Target: a GIY-YIG domain-containing protein from Gammaproteobacteria, possibly a single domain of it: MTEFTVVDISWSDRIKIHYDPDQQVHGLPEADGFQRTGFYCLYGRHPVYGPDVLLYIGETKMSATGRSFRARLGEHLKGRFWYHANLSVSLGTLEEGQQLTAQAIRAVESVLIAAHKPALNCRHIDCAMPGAEQYLIRNWEFPGALQHECSGYYWR

Starting binder, a 64-residue minibinder: QTIAEKYIEENGGHLSPLAAARLLGNKEVTEYMTKEDYEILLKQAKKEGDKAQARYAEKVIKKL

All structures and outcomes here came from computational prediction rather than from measurement.

## Trial 1: Ala20 to Trp

In the Ala20 to Trp variant, predicted recognition of the target was far poorer than in the starting design. Ala20, in the binder's helix 2, had only grazed the target's Arg138. With the large indole in its place, no reliable binding pose emerged. So faint an original contact did not explain the loss, and the starting design remained the current lead.

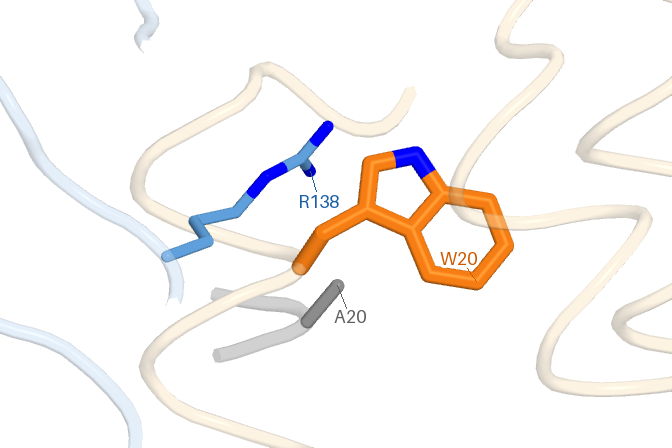
Ala20 to Trp beside the target's Arg138, with the old side chain in gray, the new one in orange and the target in blue. The close-ups each come from a single predicted structure, whose polar contacts are dashed; the text follows the consensus of the predictions, so the two can differ.

## Trial 2: Lys43 to Glu, Ala52 to Gly

With Lys43 to Glu and Ala52 to Gly, the binder was expected to bind much less tightly than the current lead. Lys43, in helix 4, had no consistent target contact, while Ala52, in helix 5, had rested against the target's Asp8 and Trp140. The variant could not be placed with confidence. Glycine removes the packing methyl and tends to loosen helices, a plausible cause, although the charge reversal may have contributed. Neither edit was kept.

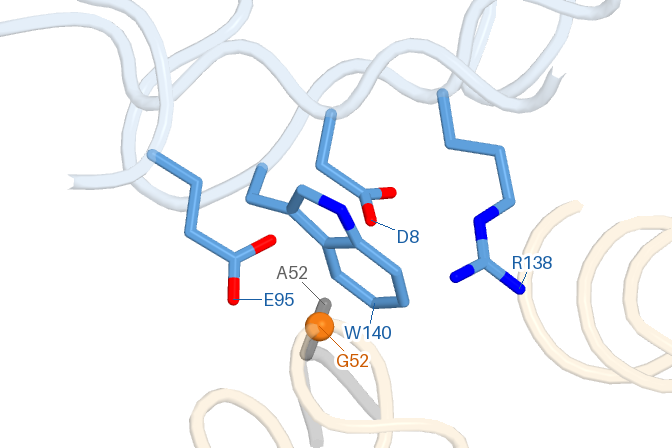
Ala52 to Gly, with the target's Asp8, Glu95, Arg138 and Trp140.

## Trial 3: Ala21 to His, Asp50 to Trp

Carrying Ala21 to His and Asp50 to Trp, the modelled complex appeared far less stable than that of the current lead. Ala21, in helix 2, had sat against the target's Arg138 and Glu149, and the binder's loop residue Asp50 had formed a salt bridge with the same arginine. No dependable pose remained. Histidine may have been too bulky, and tryptophan cannot replace a negative charge, so either could have been responsible. Both were dropped.

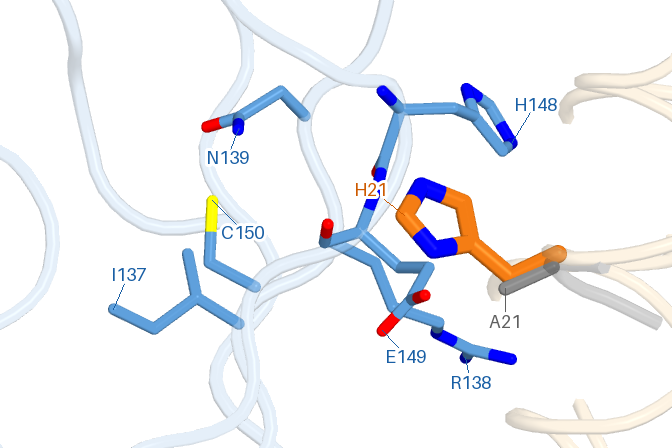
Ala21 to His, laid onto the earlier design's pose near the target's Arg138, His148 and Glu149.

## Trial 4: Gln53 to Ala, Ala57 to Ile

Next came Gln53 to Ala and Ala57 to Ile, which together helped predicted binding. Both sat in helix 5. Position 53 lay against the target's Trp140 before and after, and position 57 made no lasting target contact with either side chain.

The gains appeared elsewhere: the binder's Leu18 now packed against the target's Glu149, its Arg22 formed a salt bridge with that glutamate, and its Ala52 reached the target's Glu95. A smaller residue beside Trp140, or altered packing within the binder, may have let the helices settle better, but the edits could not be separated. This variant became the current lead.

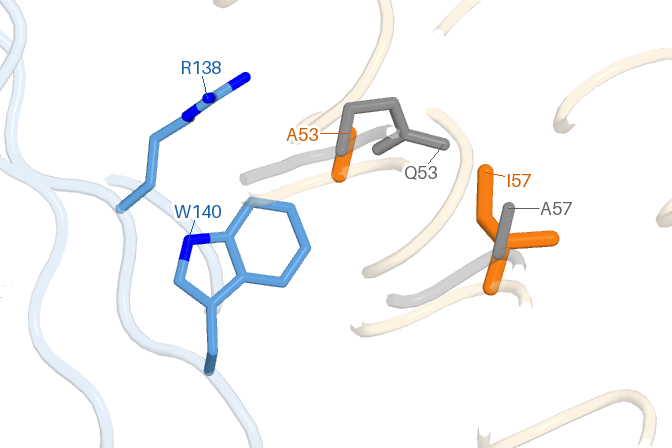
Gln53 to Ala and Ala57 to Ile, with the target's Arg138 and Trp140.

## Trial 5: Ala53 to Leu, Lys59 to Gln

As far as predicted binding went, Ala53 to Leu with Lys59 to Gln was detrimental relative to the current lead. Leu53 still met the target's Trp140, but the binder's Leu24, in helix 2, lost its contact with that ring. Further along helix 5, Lys59 had packed and formed a salt bridge with the target's Glu141, whereas glutamine offered only a hydrogen bond. The lost charge pair, crowding around Trp140, or both could account for the decline. The edits were set aside.

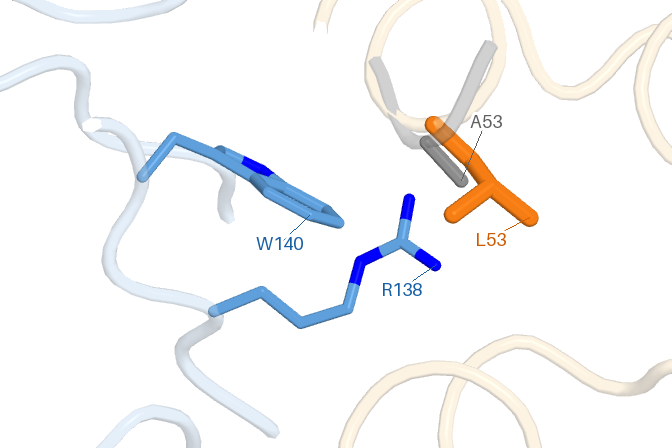
Ala53 to Leu, near the target's Arg138 and Trp140.

## Trial 6: Ala53 to Val

In comparison to the current lead, the binder carrying Ala53 to Val showed essentially no change in predicted affinity. Valine lay against the target's Trp140 as alanine had. The position apparently had room for a small branched side chain but gained nothing from it, and Ala53 stayed.

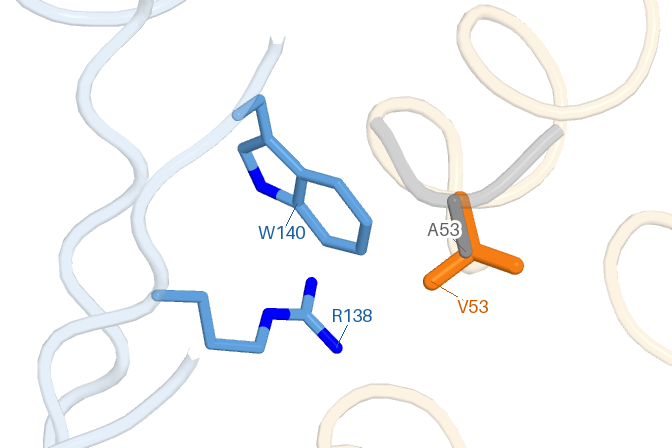
Ala53 to Val, near the target's Arg138 and Trp140.

## Trial 7: Arg55 to Met

In the Arg55 to Met variant, computed recognition of the target fell far below that of the current lead. Arg55 had reached from helix 5 to form a salt bridge with Glu95, in a target loop. Methionine is also long and flexible but carries no charge, and with it the binder found no convincing pose. Since this edit stood alone, it suggested that the charge pair was an important anchor. Arg55 was retained.

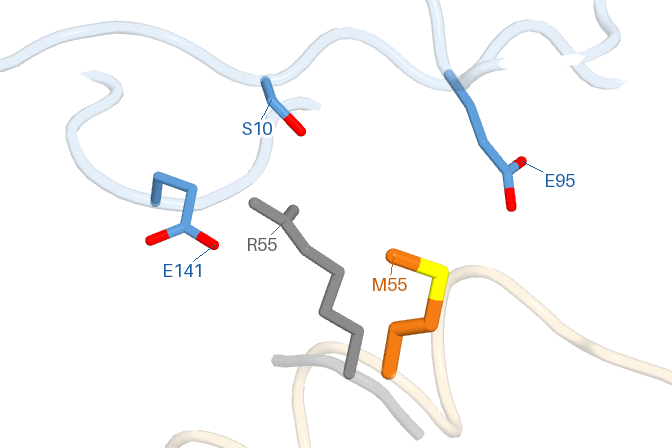
Arg55 to Met, with the target's Ser10, Glu95 and Glu141.

## Trial 8: Glu36 to Lys

With Glu36 to Lys, the binder was expected to bind about as tightly as the current lead. Neither side chain at this helix 4 position made steady contact with the target, which probably explained why reversing the charge mattered so little. The edit was not carried forward.

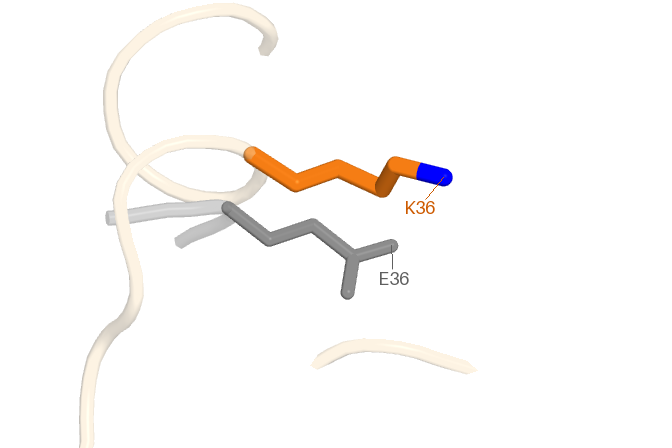
Glu36 to Lys, with no target residue near enough to be drawn.

## Trial 9: Pro17 to Tyr, Leu18 to Phe

Carrying Pro17 to Tyr and Leu18 to Phe, the predicted complex appeared much less stable than that of the current lead. In helix 2, Pro17 had nestled against the target's Val6 and Arg138, with a backbone hydrogen bond to the arginine, and Leu18 had covered the target's Leu136 and Glu149. The variant gave no trustworthy pose. Adjacent aromatic rings may have been too broad to fit against these strands, though neither was tested alone. Both were discarded.

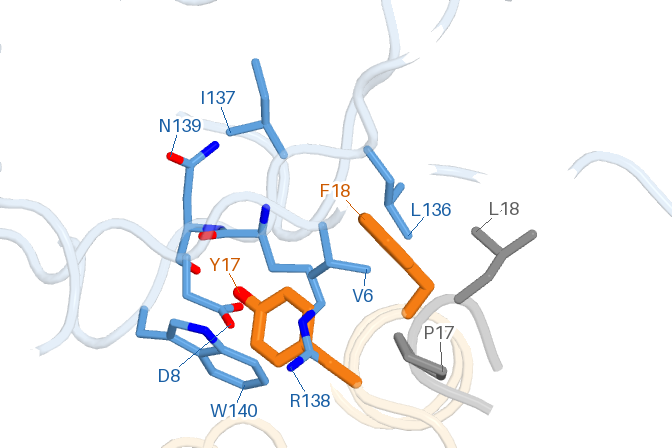
Pro17 to Tyr and Leu18 to Phe, laid onto the earlier design's pose near the target's Val6, Leu136 and Arg138.

## Trial 10: Ala21 to Asn, Ala52 to Asp

The edits here were Ala21 to Asn and Ala52 to Asp, and they hurt predicted binding relative to the current lead. The binder moved to a different pose. Where Ala21 had met the target's Arg138 and Glu149, Asn21 hydrogen-bonded to the target's Arg45 and touched its Pro47. Where Ala52 had met the target's Asp8, Glu95 and Trp140, Asp52 held no steady contact.

An aspartate among those acidic groups would probably be repelled, and asparagine may have fitted poorly in the space alanine had occupied. The lead kept both alanines.

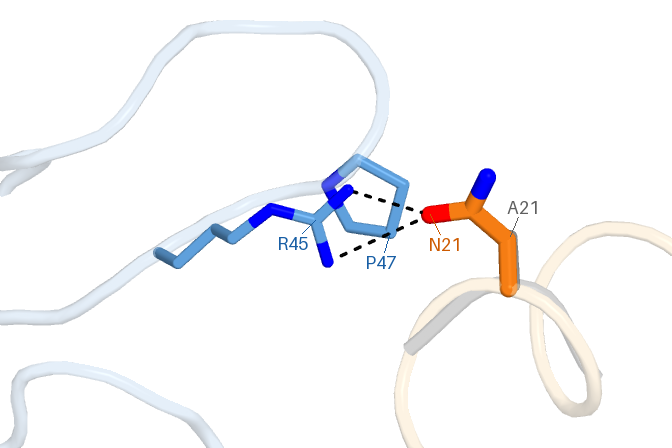
Ala21 to Asn, with the old binder laid onto the new pose beside the target's Arg45 and Pro47.

## Trial 11: Ala21 to Ser, Gln44 to Tyr

For predicted binding, Ala21 to Ser with Gln44 to Tyr was a step down from the current lead. Ser21 kept the contact with the target's Arg138 but not with its Glu149. The binder's Leu18 also slipped off Glu149, its Arg22 lost a hydrogen bond to the target's Tyr154, and its Asp50 came close to the like-charged Asp8 of the target.

Position 44, in helix 4, had no regular target contact before or after. That made serine, more polar and less helix-favoring than alanine, the likelier cause, without proving it. Neither edit was adopted.

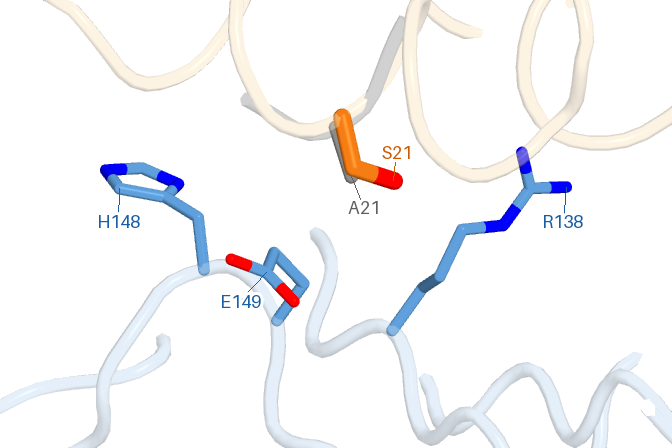
Ala21 to Ser, with the target's Arg138, His148 and Glu149.

## Trial 12: Ala20 to Trp

In comparison to the current lead, the binder carrying Ala20 to Trp showed a gain in predicted affinity. Like alanine, Trp20 only brushed the target's Arg138. The binder's Arg22 lost its hydrogen bond to the target's Tyr154, and its Ala53 eased away from the target's Trp140, so the contacts did not explain the gain.

The same edit had been very damaging in trial 1, and the only sequence differences were Ala53 and Ile57. These may have changed how the binder accommodated the indole. The variant became the current lead.

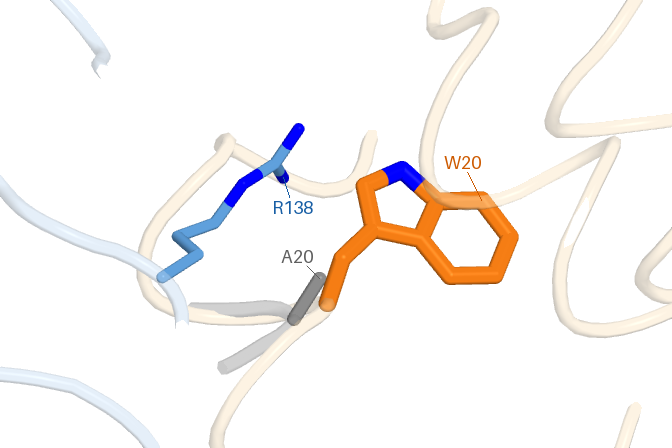
Ala20 to Trp, beside the target's Arg138.

## Trial 13: Leu18 to Ile, Asp50 to Gly

In the variant with Leu18 to Ile and Asp50 to Gly, modelled recognition of the target was far poorer than in the current lead. Leu18 had lain against the target's Leu136 and Glu149, and Asp50 had paired with its Arg138. No pose could be assigned with confidence. Isoleucine branches close to the backbone and may have fitted badly, while glycine removed the salt bridge and could have loosened the loop. Neither could be singled out, and both were dropped.

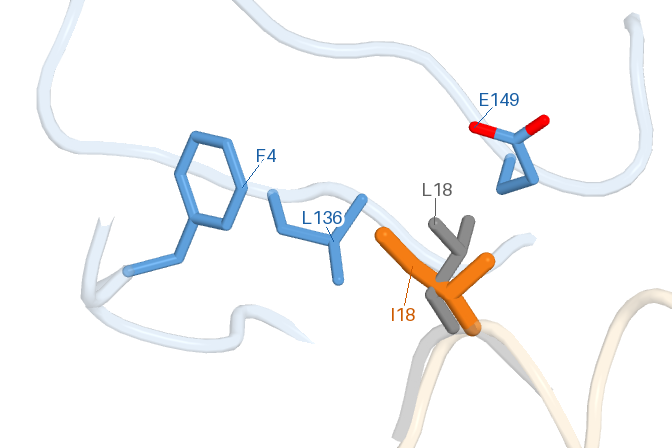
Leu18 to Ile, laid onto the earlier design's pose near the target's Phe4, Leu136 and Glu149.

## Trial 14: Arg55 to Asn, Tyr56 to Pro

With Arg55 to Asn and Tyr56 to Pro, the binder was expected to bind far less tightly than the current lead. Arg55 had supplied the salt bridge to the target's Glu95, and Tyr56 had packed against its Trp140 and Glu141. The variant had no reliable pose. Losing the positive charge may have sufficed, as trial 7 suggested, and proline both removed an aromatic ring and probably disrupted helix 5. The lead was unchanged.

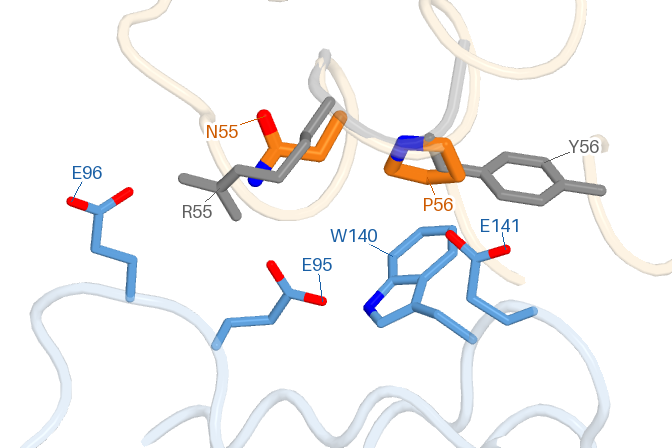
Arg55 to Asn and Tyr56 to Pro, laid onto the earlier design's pose near the target's Glu95, Trp140 and Glu141.

## Trial 15: Trp20 to Val, Ala53 to His

Carrying Trp20 to Val and Ala53 to His, the computed complex appeared far less stable than that of the current lead. Trp20 had made only slight contact with the target's Arg138, as had Ala53 with its Trp140, yet no credible pose survived. Those contacts did little to explain the result. Valine may have undone whatever support the indole gave, or histidine may have crowded Trp140. Neither edit was kept.

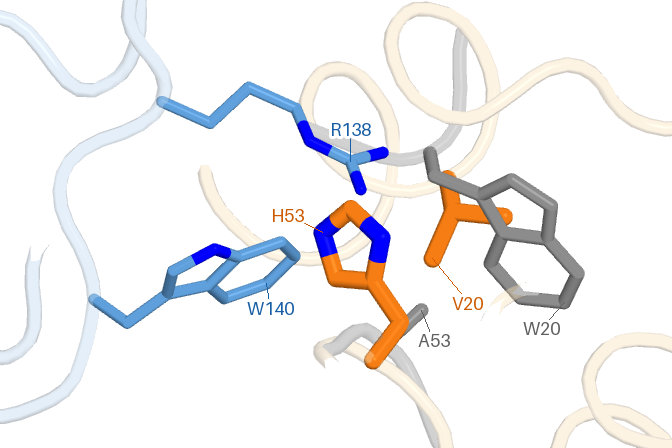
Trp20 to Val and Ala53 to His, laid onto the earlier design's pose near the target's Arg138 and Trp140.

## Trial 16: Leu18 to Arg, Glu31 to Lys

Next came Leu18 to Arg and Glu31 to Lys, which together improved predicted binding over the current lead. Arg18 preserved leucine's packing against the target's Leu136 and Glu149 and added a salt bridge to the glutamate, which the binder's Arg22 now also packed against. Arginine's flexible hydrocarbon stem and charged tip seemed well matched to this partly nonpolar, partly acidic patch.

Position 31, in helix 3, had no stable target contact either way. Arg18 was thus the more likely contributor, although it was not isolated. Both edits were carried forward.

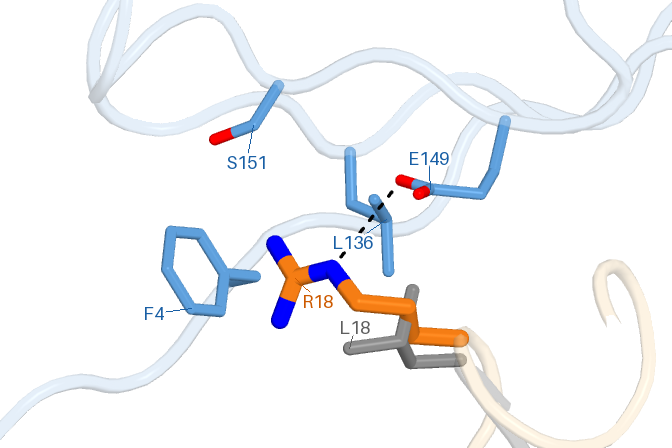
Leu18 to Arg, with the target's Phe4, Leu136, Glu149 and Ser151.

## The final design

The best design overall came from trial 16: QTIAEKYIEENGGHLSPRAWARLLGNKEVTKYMTKEDYEILLKQAKKEGDKAAARYIEKVIKKL

It carried Leu18 to Arg, Ala20 to Trp, Glu31 to Lys, Gln53 to Ala and Ala57 to Ile. It was predicted to bind far better than the starting design, with a confidently modelled interface.

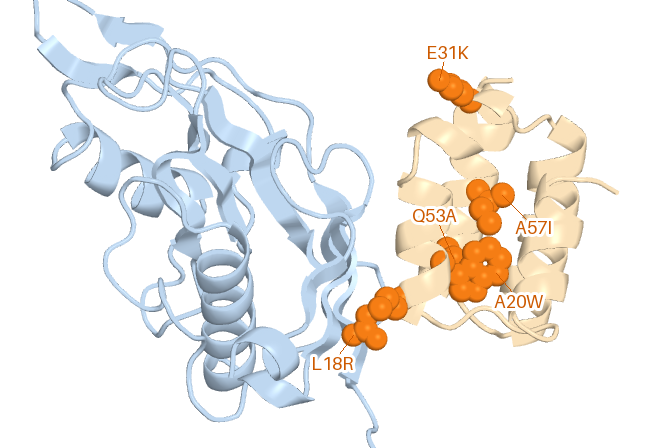
The whole final complex, with the target in pale blue, the binder in pale orange and the side chains that differ from the start as orange spheres.

## What the predictions favor

The predictions favored close packing by binder helices 2 and 5 around the target's Arg138 and Trp140. The binder's Pro17 met the target's Val6 and Arg138, while its Leu24, Ala52, Ala53 and Tyr56 gathered around Trp140. Backbone hydrogen bonds ran from the binder's Pro17 and Gly25 to the target's Arg138 and His148, respectively. Small side chains suited this core: alanine at binder positions 21 and 52, and alanine or valine at 53. Trp20 helped only once Ala53 and Ile57 were present.

Around the core, the predictions favored complementary charges: binder Arg18 and Arg22 for the target's Glu149, Arg55 for its Glu95, Lys59 for its Glu141, and Asp50 for its Arg138.

The clearest thing to avoid was removing the positive charge at binder position 55. On the weaker evidence of paired edits, the predictions also disfavored losing the charge at 50 or 59, aromatic rings at 17 and 18, larger or polar residues at 21, glycine or an acid at 52, leucine or histidine at 53, and proline at 56.